A phenylalanine in a loop of the target, a MarR-family transcriptional regulator from Mucilaginibacter, lies amid the site studied here, with a lysine and a glutamate just before it in the chain. The binder is a 112-residue nanobody, numbered sequentially rather than by an antibody scheme. All structures and binding effects described here are computed, and none is measured.

Target sequence: MNVNESISSQLKRIARLYTRRLSVDLTNLKINGYYEVLLTLYDQKEFLTQKKLSMLLHIDKSRMVNIIYYLTQKGYTYVEQNKLDRREHFVFLSNKGEDIIPLIKSAVLKNNLLLRAGITENEFDSFMTVLSMVENNLLTAL

Starting nanobody: EVQLVESGGGLVQAGGSLRLSCVASGIDDGMPHAAWYRQPPGNERDWVATIKNGRPNEADSVKGRFTVSRDNAKNTLYLQMNSLEPEDTATYYCWDPREAIWGQGTLVTVSS

Predicted structure:
């Protein structure tokens, strides 16, 4: 069966293209495409463990540990063990990590504007509405 | 040894205000990350507000009424509570995620 027009294939392609485009603007930061982890650490109001980050971003915990290790080695994050539960590790943005958030947000805004070229506001609003509905259907089925 | 001590709780009428304080001892860099939680009678602890590297955030249920702040020179975290409602009645706890410790709590009772 031909799956070229499958929703899954197209979503995966769009995600890869978006991340590649954004990486061009963020090359100097050496964050290896992990900007969403950094933004989540900045935007979430509560403190986050590696487990909570993995749940929020739908990334398995072992991969999240490796991502956090990488970002920590680059000086953007640090980790503190929860002294009351040694299996939990809280993740924090370092000062360096905090300093690059405006750069990441600016690059995201720029790329979002480029992606909307030739798309009307109504078309884009409808697209985002449908995308949210699909996401909710998948979350409900899990 | 790090210790957190909350104060400023008490009995207040609906619509009133209180300011809670949490003094940290045994730390030497202030409280760059800290939070307020509350435990209503017979219920579990709920998140109220957080300071993350100096940036305050408040839970939606208290946004606009409560303000978290800190004084690093005094190692003190504050919670300014305005327009208090009976459902704000709880024991309020201060929490430091780096040390993973809680204070002993301060009781706030809001009467109608």
């Amino acid at each position: 069966m031909n799956v070229n027009e499958s929703i899954s294939s197209q979503l995966k392609r769009i995600a890869r293209l978006y991340t590649r485009r954004l990486s061009v603007d963020l090359t100097n930061l050496k964050i290896n495409g992990y900007y969403e982890v950094l933004l989540t650490l900045y935007d979430q109001k509560e403190f986050l463990t590696q487990k909570k980050l993995s749940m929020l971003l739908h990334i398995d915990k072992s991969r999240m540990v490796n991502i956090i290790y990488y970002l920590t080695q680059k000086g953007y994050t640090y980790v503190e063990q929860n002294k009351l539960d040694r299996r939990e590790h809280f993740v924090f943005l370092s000062n360096k990590g905090e300093d690059i958030i405006p750069l990441i947000k600016s690059a995201v805004l720029k790329n979002n504007l480029l992606l909307r070229a030739g798309i009307t506001e109504n078309e884009f609003d409808s697209f985002m509405t449908v995308l949210s509905m699909v996401e909710n259907n998948l979350l409900t089925a899990l | 040894e790090v210790q957190l001590v909350e104060s400023g709780g008490g009995l207040v009428q609906a619509g009133g205000s209180l300011r809670l304080s949490c003094v940290a001892s045994g730390i030497d860099d202030g409280m760059p990350h800290a939070a307020w939680y509350r435990q209503p009678p017979g219920n579990e602890r709920d998140w109220v507000a957080t300071i993350k590297n100096g940036r305050p955030n408040e839970a939606d249920s208290v946004k606009g009424r409560f303000t978290v702040s800190r004084d690093n020179a005094k190692n003190t975290l504050y919670l300014q509570m305005n327009s208090l409602e009976p459902e704000d009645t709880a024991t309020y706890y201060c929490w430091d995620p780096r040390e993973a410790i809680w204070g002993q709590g301060t009781l706030v009772t809001v009467s109608s």

At the outset, that phenylalanine, F47, is surrounded by the binder's H33, T50, K52, W95 and P97, drawn from all three CDR loops. The binder's R55 and E99 form salt bridges with the target's E98 and K83, respectively.

## Step 1: A34G and R55Y

If the binder is edited by A34G and R55Y, it is predicted to bind less strongly. In CDR1, A34 only grazes the target's F47, while R55 in CDR2 lies against the target's Y42 and pairs with E98. Tyrosine cannot supply that positive charge, a plausible cost, but the variant cannot be placed reliably and neither substitution is isolated.

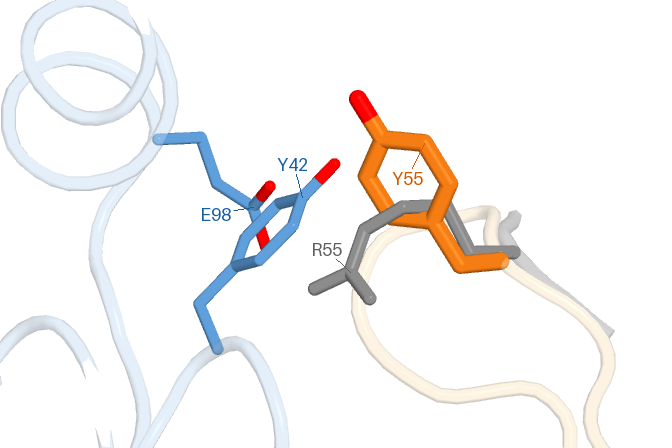
R55Y laid onto the earlier pose near the target's Y42 and E98, with the old side chain gray, the new one orange and target residues blue. The close-ups each come from a single predicted structure, whose polar contacts are dashed; the text follows the consensus of the predictions, so the two can differ.

## Step 2: H33N, T50I and P97T

The binder bearing H33N, T50I and P97T is predicted to engage the target more tightly than the starting design. N33 preserves the histidine's contacts, including a hydrogen bond to the target's Y78, and I50 offers F47 a more hydrophobic neighbor. T97 keeps proline's contacts with the target's F47 and F92, reaches F90 and hydrogen-bonds to E80. Threonine's methyl and hydroxyl seem suited to this mixed surface, though the credit is shared. All three are carried forward.

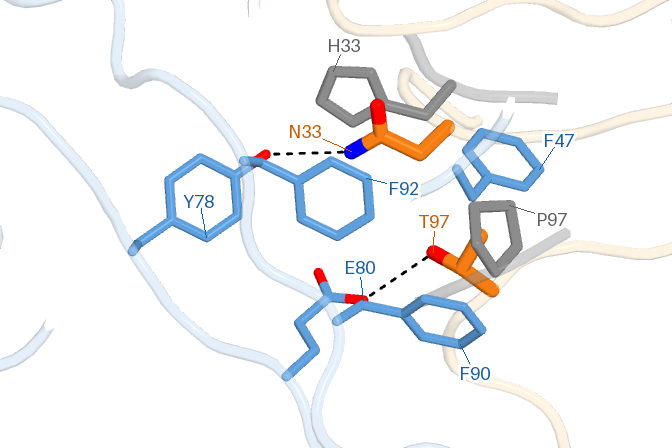
P97T and H33N with the target's F47, Y78, E80, F90 and F92.

## Step 3: T97S and R98Y

For predicted binding, T97S with R98Y is harmful. Of threonine's partners on the target, S97 retains only F92, losing F47, F90 and the bond to E80. Position 98, also in CDR3, makes only glancing contact as either residue. The missing methyl group may therefore matter, and T97 and R98 stay.

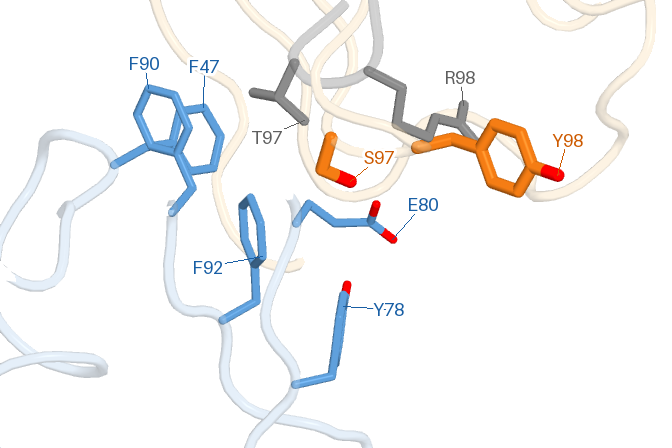
T97S and R98Y with the target's F47, Y78, E80, F90 and F92.

## Step 4: A100S

With A100S alone, the binder is expected to bind less strongly. A100 in CDR3 rests against the target's K83, and serine adds hydrogen bonds to N82 and the K83 backbone. However, the binder's W95 and T97 both lose the target's F90, and its W102 loses L84. The polar gains apparently fail to repay this hydrophobic packing, and the substitution is set aside.

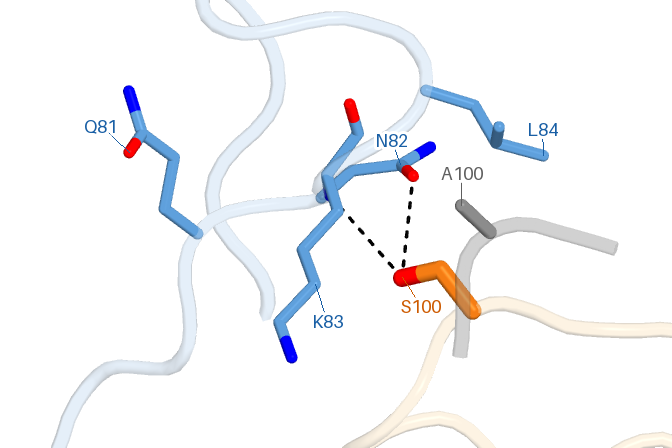
A100S beside the target's Q81, N82, K83 and L84.

## Step 5: G54R and A100S

Combining G54R with A100S gives a binder predicted to engage the target more tightly than the best design so far. S100 makes the same bonds as in step 4, so the difference points to G54R in CDR2. Yet neither glycine nor arginine holds a steady contact here. The effect may be indirect, since the binder's N53 regains a hydrogen bond to the target's N95 and I50 reaches E46. Both substitutions are kept.

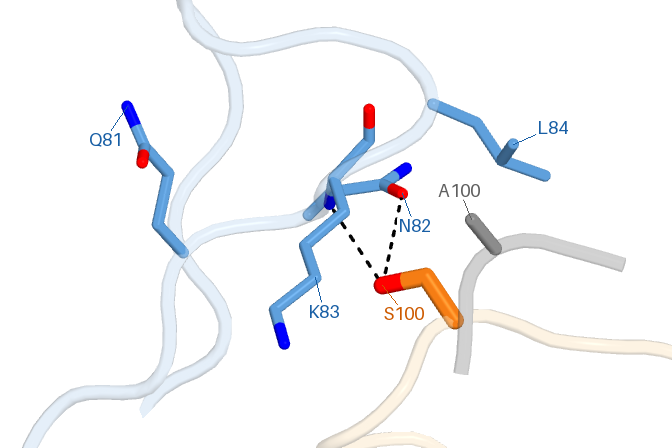
A100S with the target's residues Q81 to L84.

## Step 6: T97R and S100R

The pair T97R and S100R is very harmful to predicted binding, and no dependable pose emerges. Beforehand, T97 sits against the target's F90 and F92, and S100 bonds to its N82 and K83. Long, charged side chains could crowd the aromatic rings and repel the lysine, though this is only an inference.

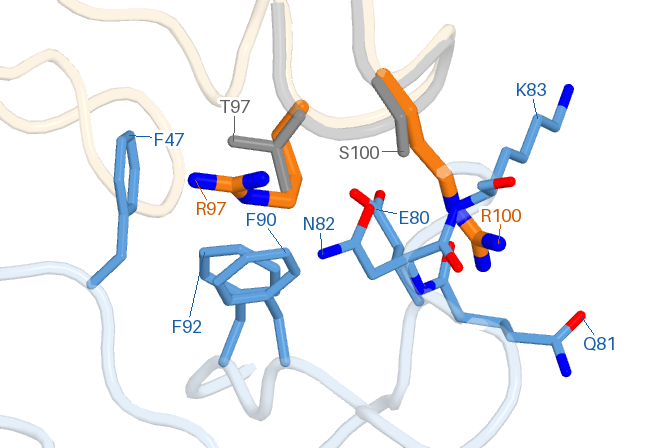
T97R and S100R laid onto the earlier pose, with the target's F47, E80, Q81, N82, K83, F90 and F92.

## Step 7: I51P and T97P

If edited by I51P and T97P, the binder is expected to bind far less strongly, and its placement becomes uncertain. I51 only brushes the target's F47, but proline removes a backbone hydrogen-bond donor and could distort the base of CDR2. Since the starting design accommodates P97 against F47 and F92, I51P is the likelier, though unproven, cause.

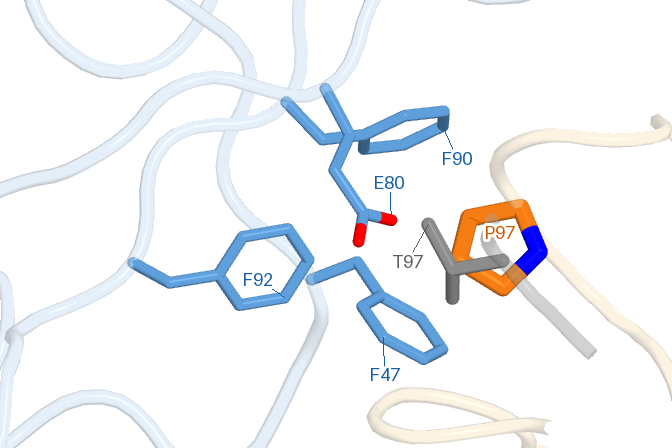
T97P with the target's F47, E80, F90 and F92.

## Step 8: I50T and E58Y

The binder bearing I50T and E58Y is modelled as engaging the target less tightly than the best design so far. The smaller T50 keeps the target's F47 but loses E46, and Y58 gives up the backbone hydrogen bond that E58 makes to the target's K45. The binder's R54 gains salt bridges to E98 and D99, but its N53 loses hydrogen bonds. The looser hold on the target's loop probably contributes, and neither substitution is kept.

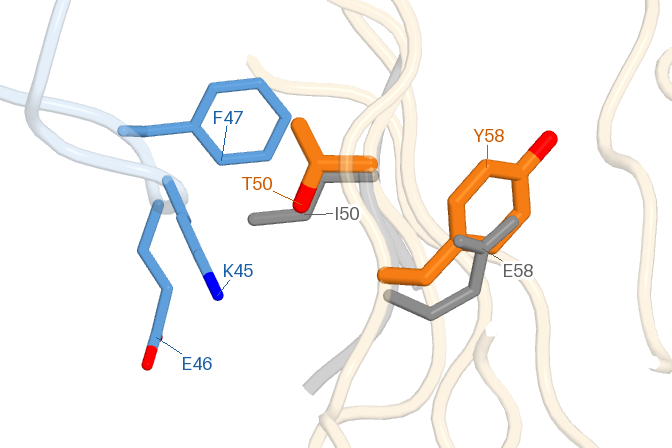
I50T and E58Y with the target's K45, E46 and F47.

## Step 9: R55N and W95T

For predicted binding, R55N with W95T is severely harmful. N55 hydrogen-bonds to the target's E98 but loses arginine's salt bridge and its contact with Y42. In CDR3, W95 spans the target's F47 and L84, whereas T95 has no lasting partner. Both positions seem to need reach, although their shares of the loss cannot be separated.

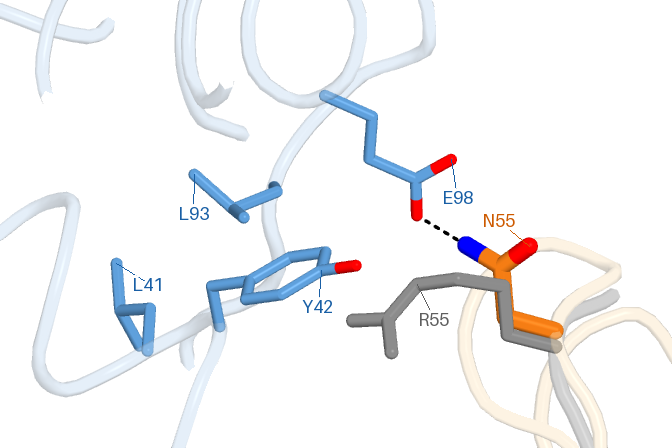
R55N with the target's L41, Y42, L93 and E98.

## Step 10: E99N

With E99N, the binder is predicted to bind more strongly, and the substitution is carried forward. E99 in CDR3 forms a salt bridge with the target's K83, which asparagine scarcely reaches. Elsewhere, the binder's R55 gains a hydrogen bond to the Y42 backbone. Exposed salt bridges often contribute little, because water competes for both charges, but the local contacts do not explain the gain.

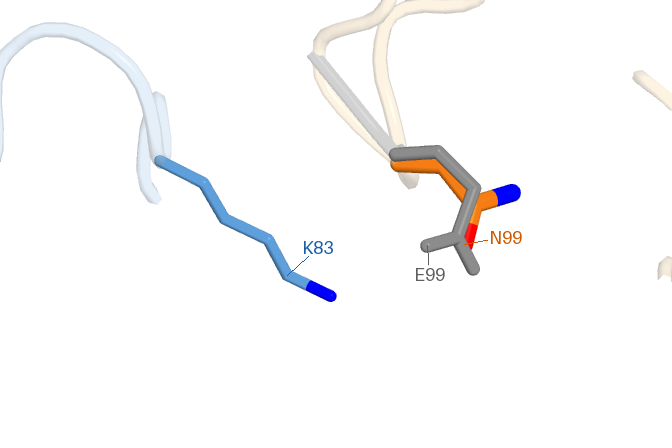
E99N beside the target's K83.

## Step 11: R54Q, R55Y and R98Q

A binder bearing R54Q, R55Y and R98Q is expected to engage the target far less tightly than the best design so far, and it cannot be placed with confidence. All three arginines face acidic target residues: R54 lies near E98, R55 pairs with it, and R98 now pairs with E80. Removing these charges together plausibly erodes electrostatic attraction.

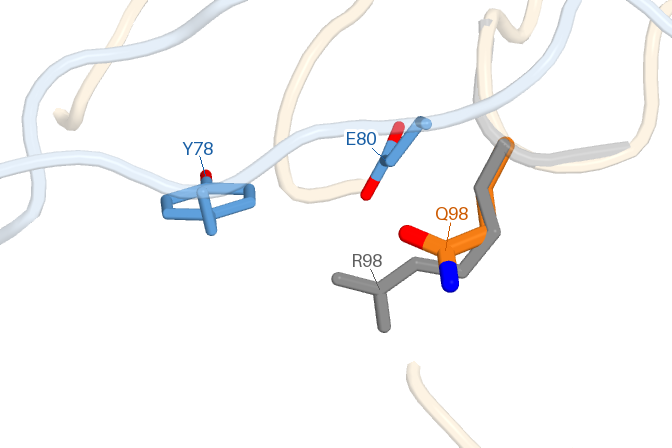
R98Q laid onto the earlier pose, near the target's Y78 and E80.

## Step 12: I51F and K52L

The substitutions I51F and K52L together are harmful to predicted binding. Position 51 remains at the fringe of the target's F47. K52 in CDR2, however, hydrogen-bonds to the target's backbone at L41, Q44 and E46, as suits an amino group among carbonyl oxygens. Leucine nestles against Q44, F47 and F92 but cannot make those bonds, which probably accounts for the decline.

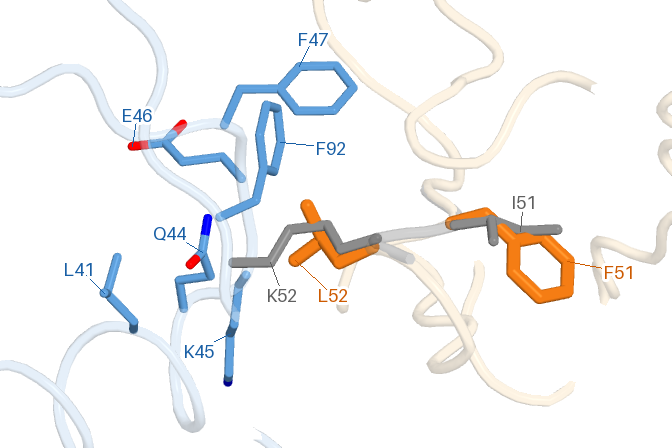
K52L and I51F with the target's L41, Q44, K45, E46, F47 and F92.

## Step 13: D28T and N99Y

If the binder is edited by D28T and N99Y, it is predicted to bind less strongly. Position 28 in CDR1 has no stable contact either way. Y99 lies against the target's K83 more fully than asparagine does, but the binder's W95 loses L84 and its R98 loses a backbone bond to E80. The bulky ring may displace CDR3, and both substitutions are dropped.

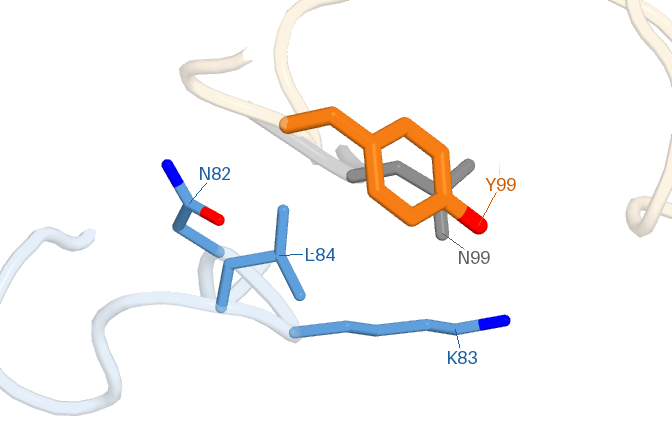
N99Y with the target's N82, K83 and L84, the old binder laid onto the new pose.

## Step 14: M31F and P32R

The binder bearing M31F and P32R is predicted to engage the target more tightly than the best design so far. Neither M31 nor P32 in CDR1 touches the target steadily, and nor does F31. R32, by contrast, lies against the target's Y78 and hydrogen-bonds to it, while the binder's N33 gains a bond to E80. Arginine's flat, polar end suits a tyrosine and probably contributes more, but the two are kept as a pair.

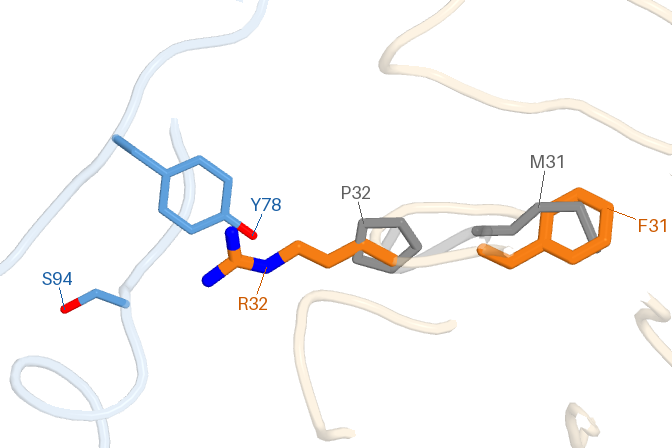
P32R and M31F with the target's Y78 and S94.

## Step 15: I50T, R54D and R98E

For predicted binding, the combination of I50T, R54D and R98E is very harmful. T50 retains the target's E46 and F47 and adds a bond to the K45 backbone. R54, which by now bonds to the target's N95 and pairs with E98 and D99, becomes an aspartate with no firm contact. Glutamate at binder position 98 loses arginine's hold on E80, and the binder's R32 and N33 lose their bonds to Y78. Repulsion between like charges is a likely cause.

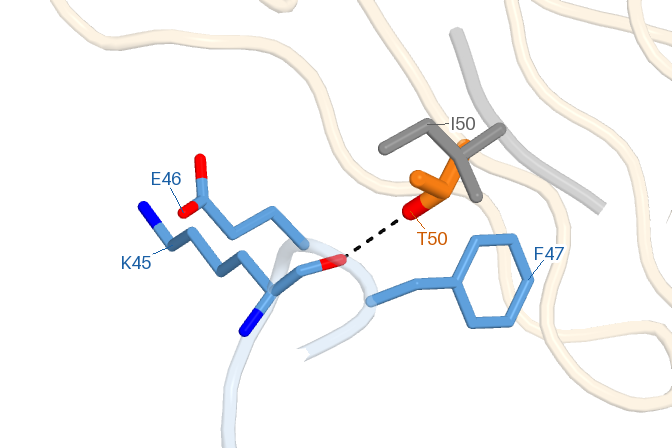
I50T with the target's K45, E46 and F47.

## What the target asks of a binder

The best design overall comes from step 14 and carries M31F, P32R, H33N, T50I, G54R, P97T, E99N and A100S. It is predicted to bind far more strongly than the start, with a confidently modelled interface.

Final nanobody: EVQLVESGGGLVQAGGSLRLSCVASGIDDGFRNAAWYRQPPGNERDWVAIIKNRRPNEADSVKGRFTVSRDNAKNTLYLQMNSLEPEDTATYYCWDTRNSIWGQGTLVTVSS

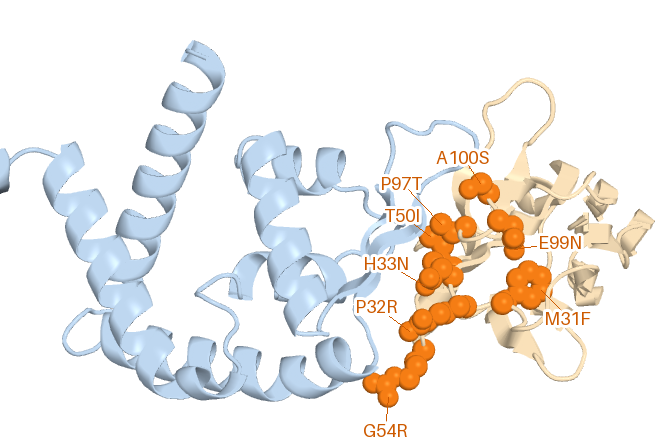
The final complex, with the target pale blue, the binder pale orange and side chains that differ from the start as orange spheres.

The predictions favor hydrophobic cover for the target's F47, F90 and F92, supplied by the binder's I50, W95 and compact T97. Around this core they favor hydrogen-bond donors: the binder's K52 for the backbone of the target's loop, and R32, N33 and N53 for Y78. Arginines at binder positions 54, 55 and 98 complement the target's acidic E98, D99 and E80. Near the target's K83, the modest, neutral N99 is preferred to a salt bridge, while S100 features in a gain only alongside R54.

Most substitutions are tested in groups, so the cautions are provisional. The predictions discourage neutralizing or reversing those arginines, replacing K52 with a hydrophobic residue, shrinking positions 50, 95 or 97, putting proline at 51, and adding bulk at 97, 99 or 100.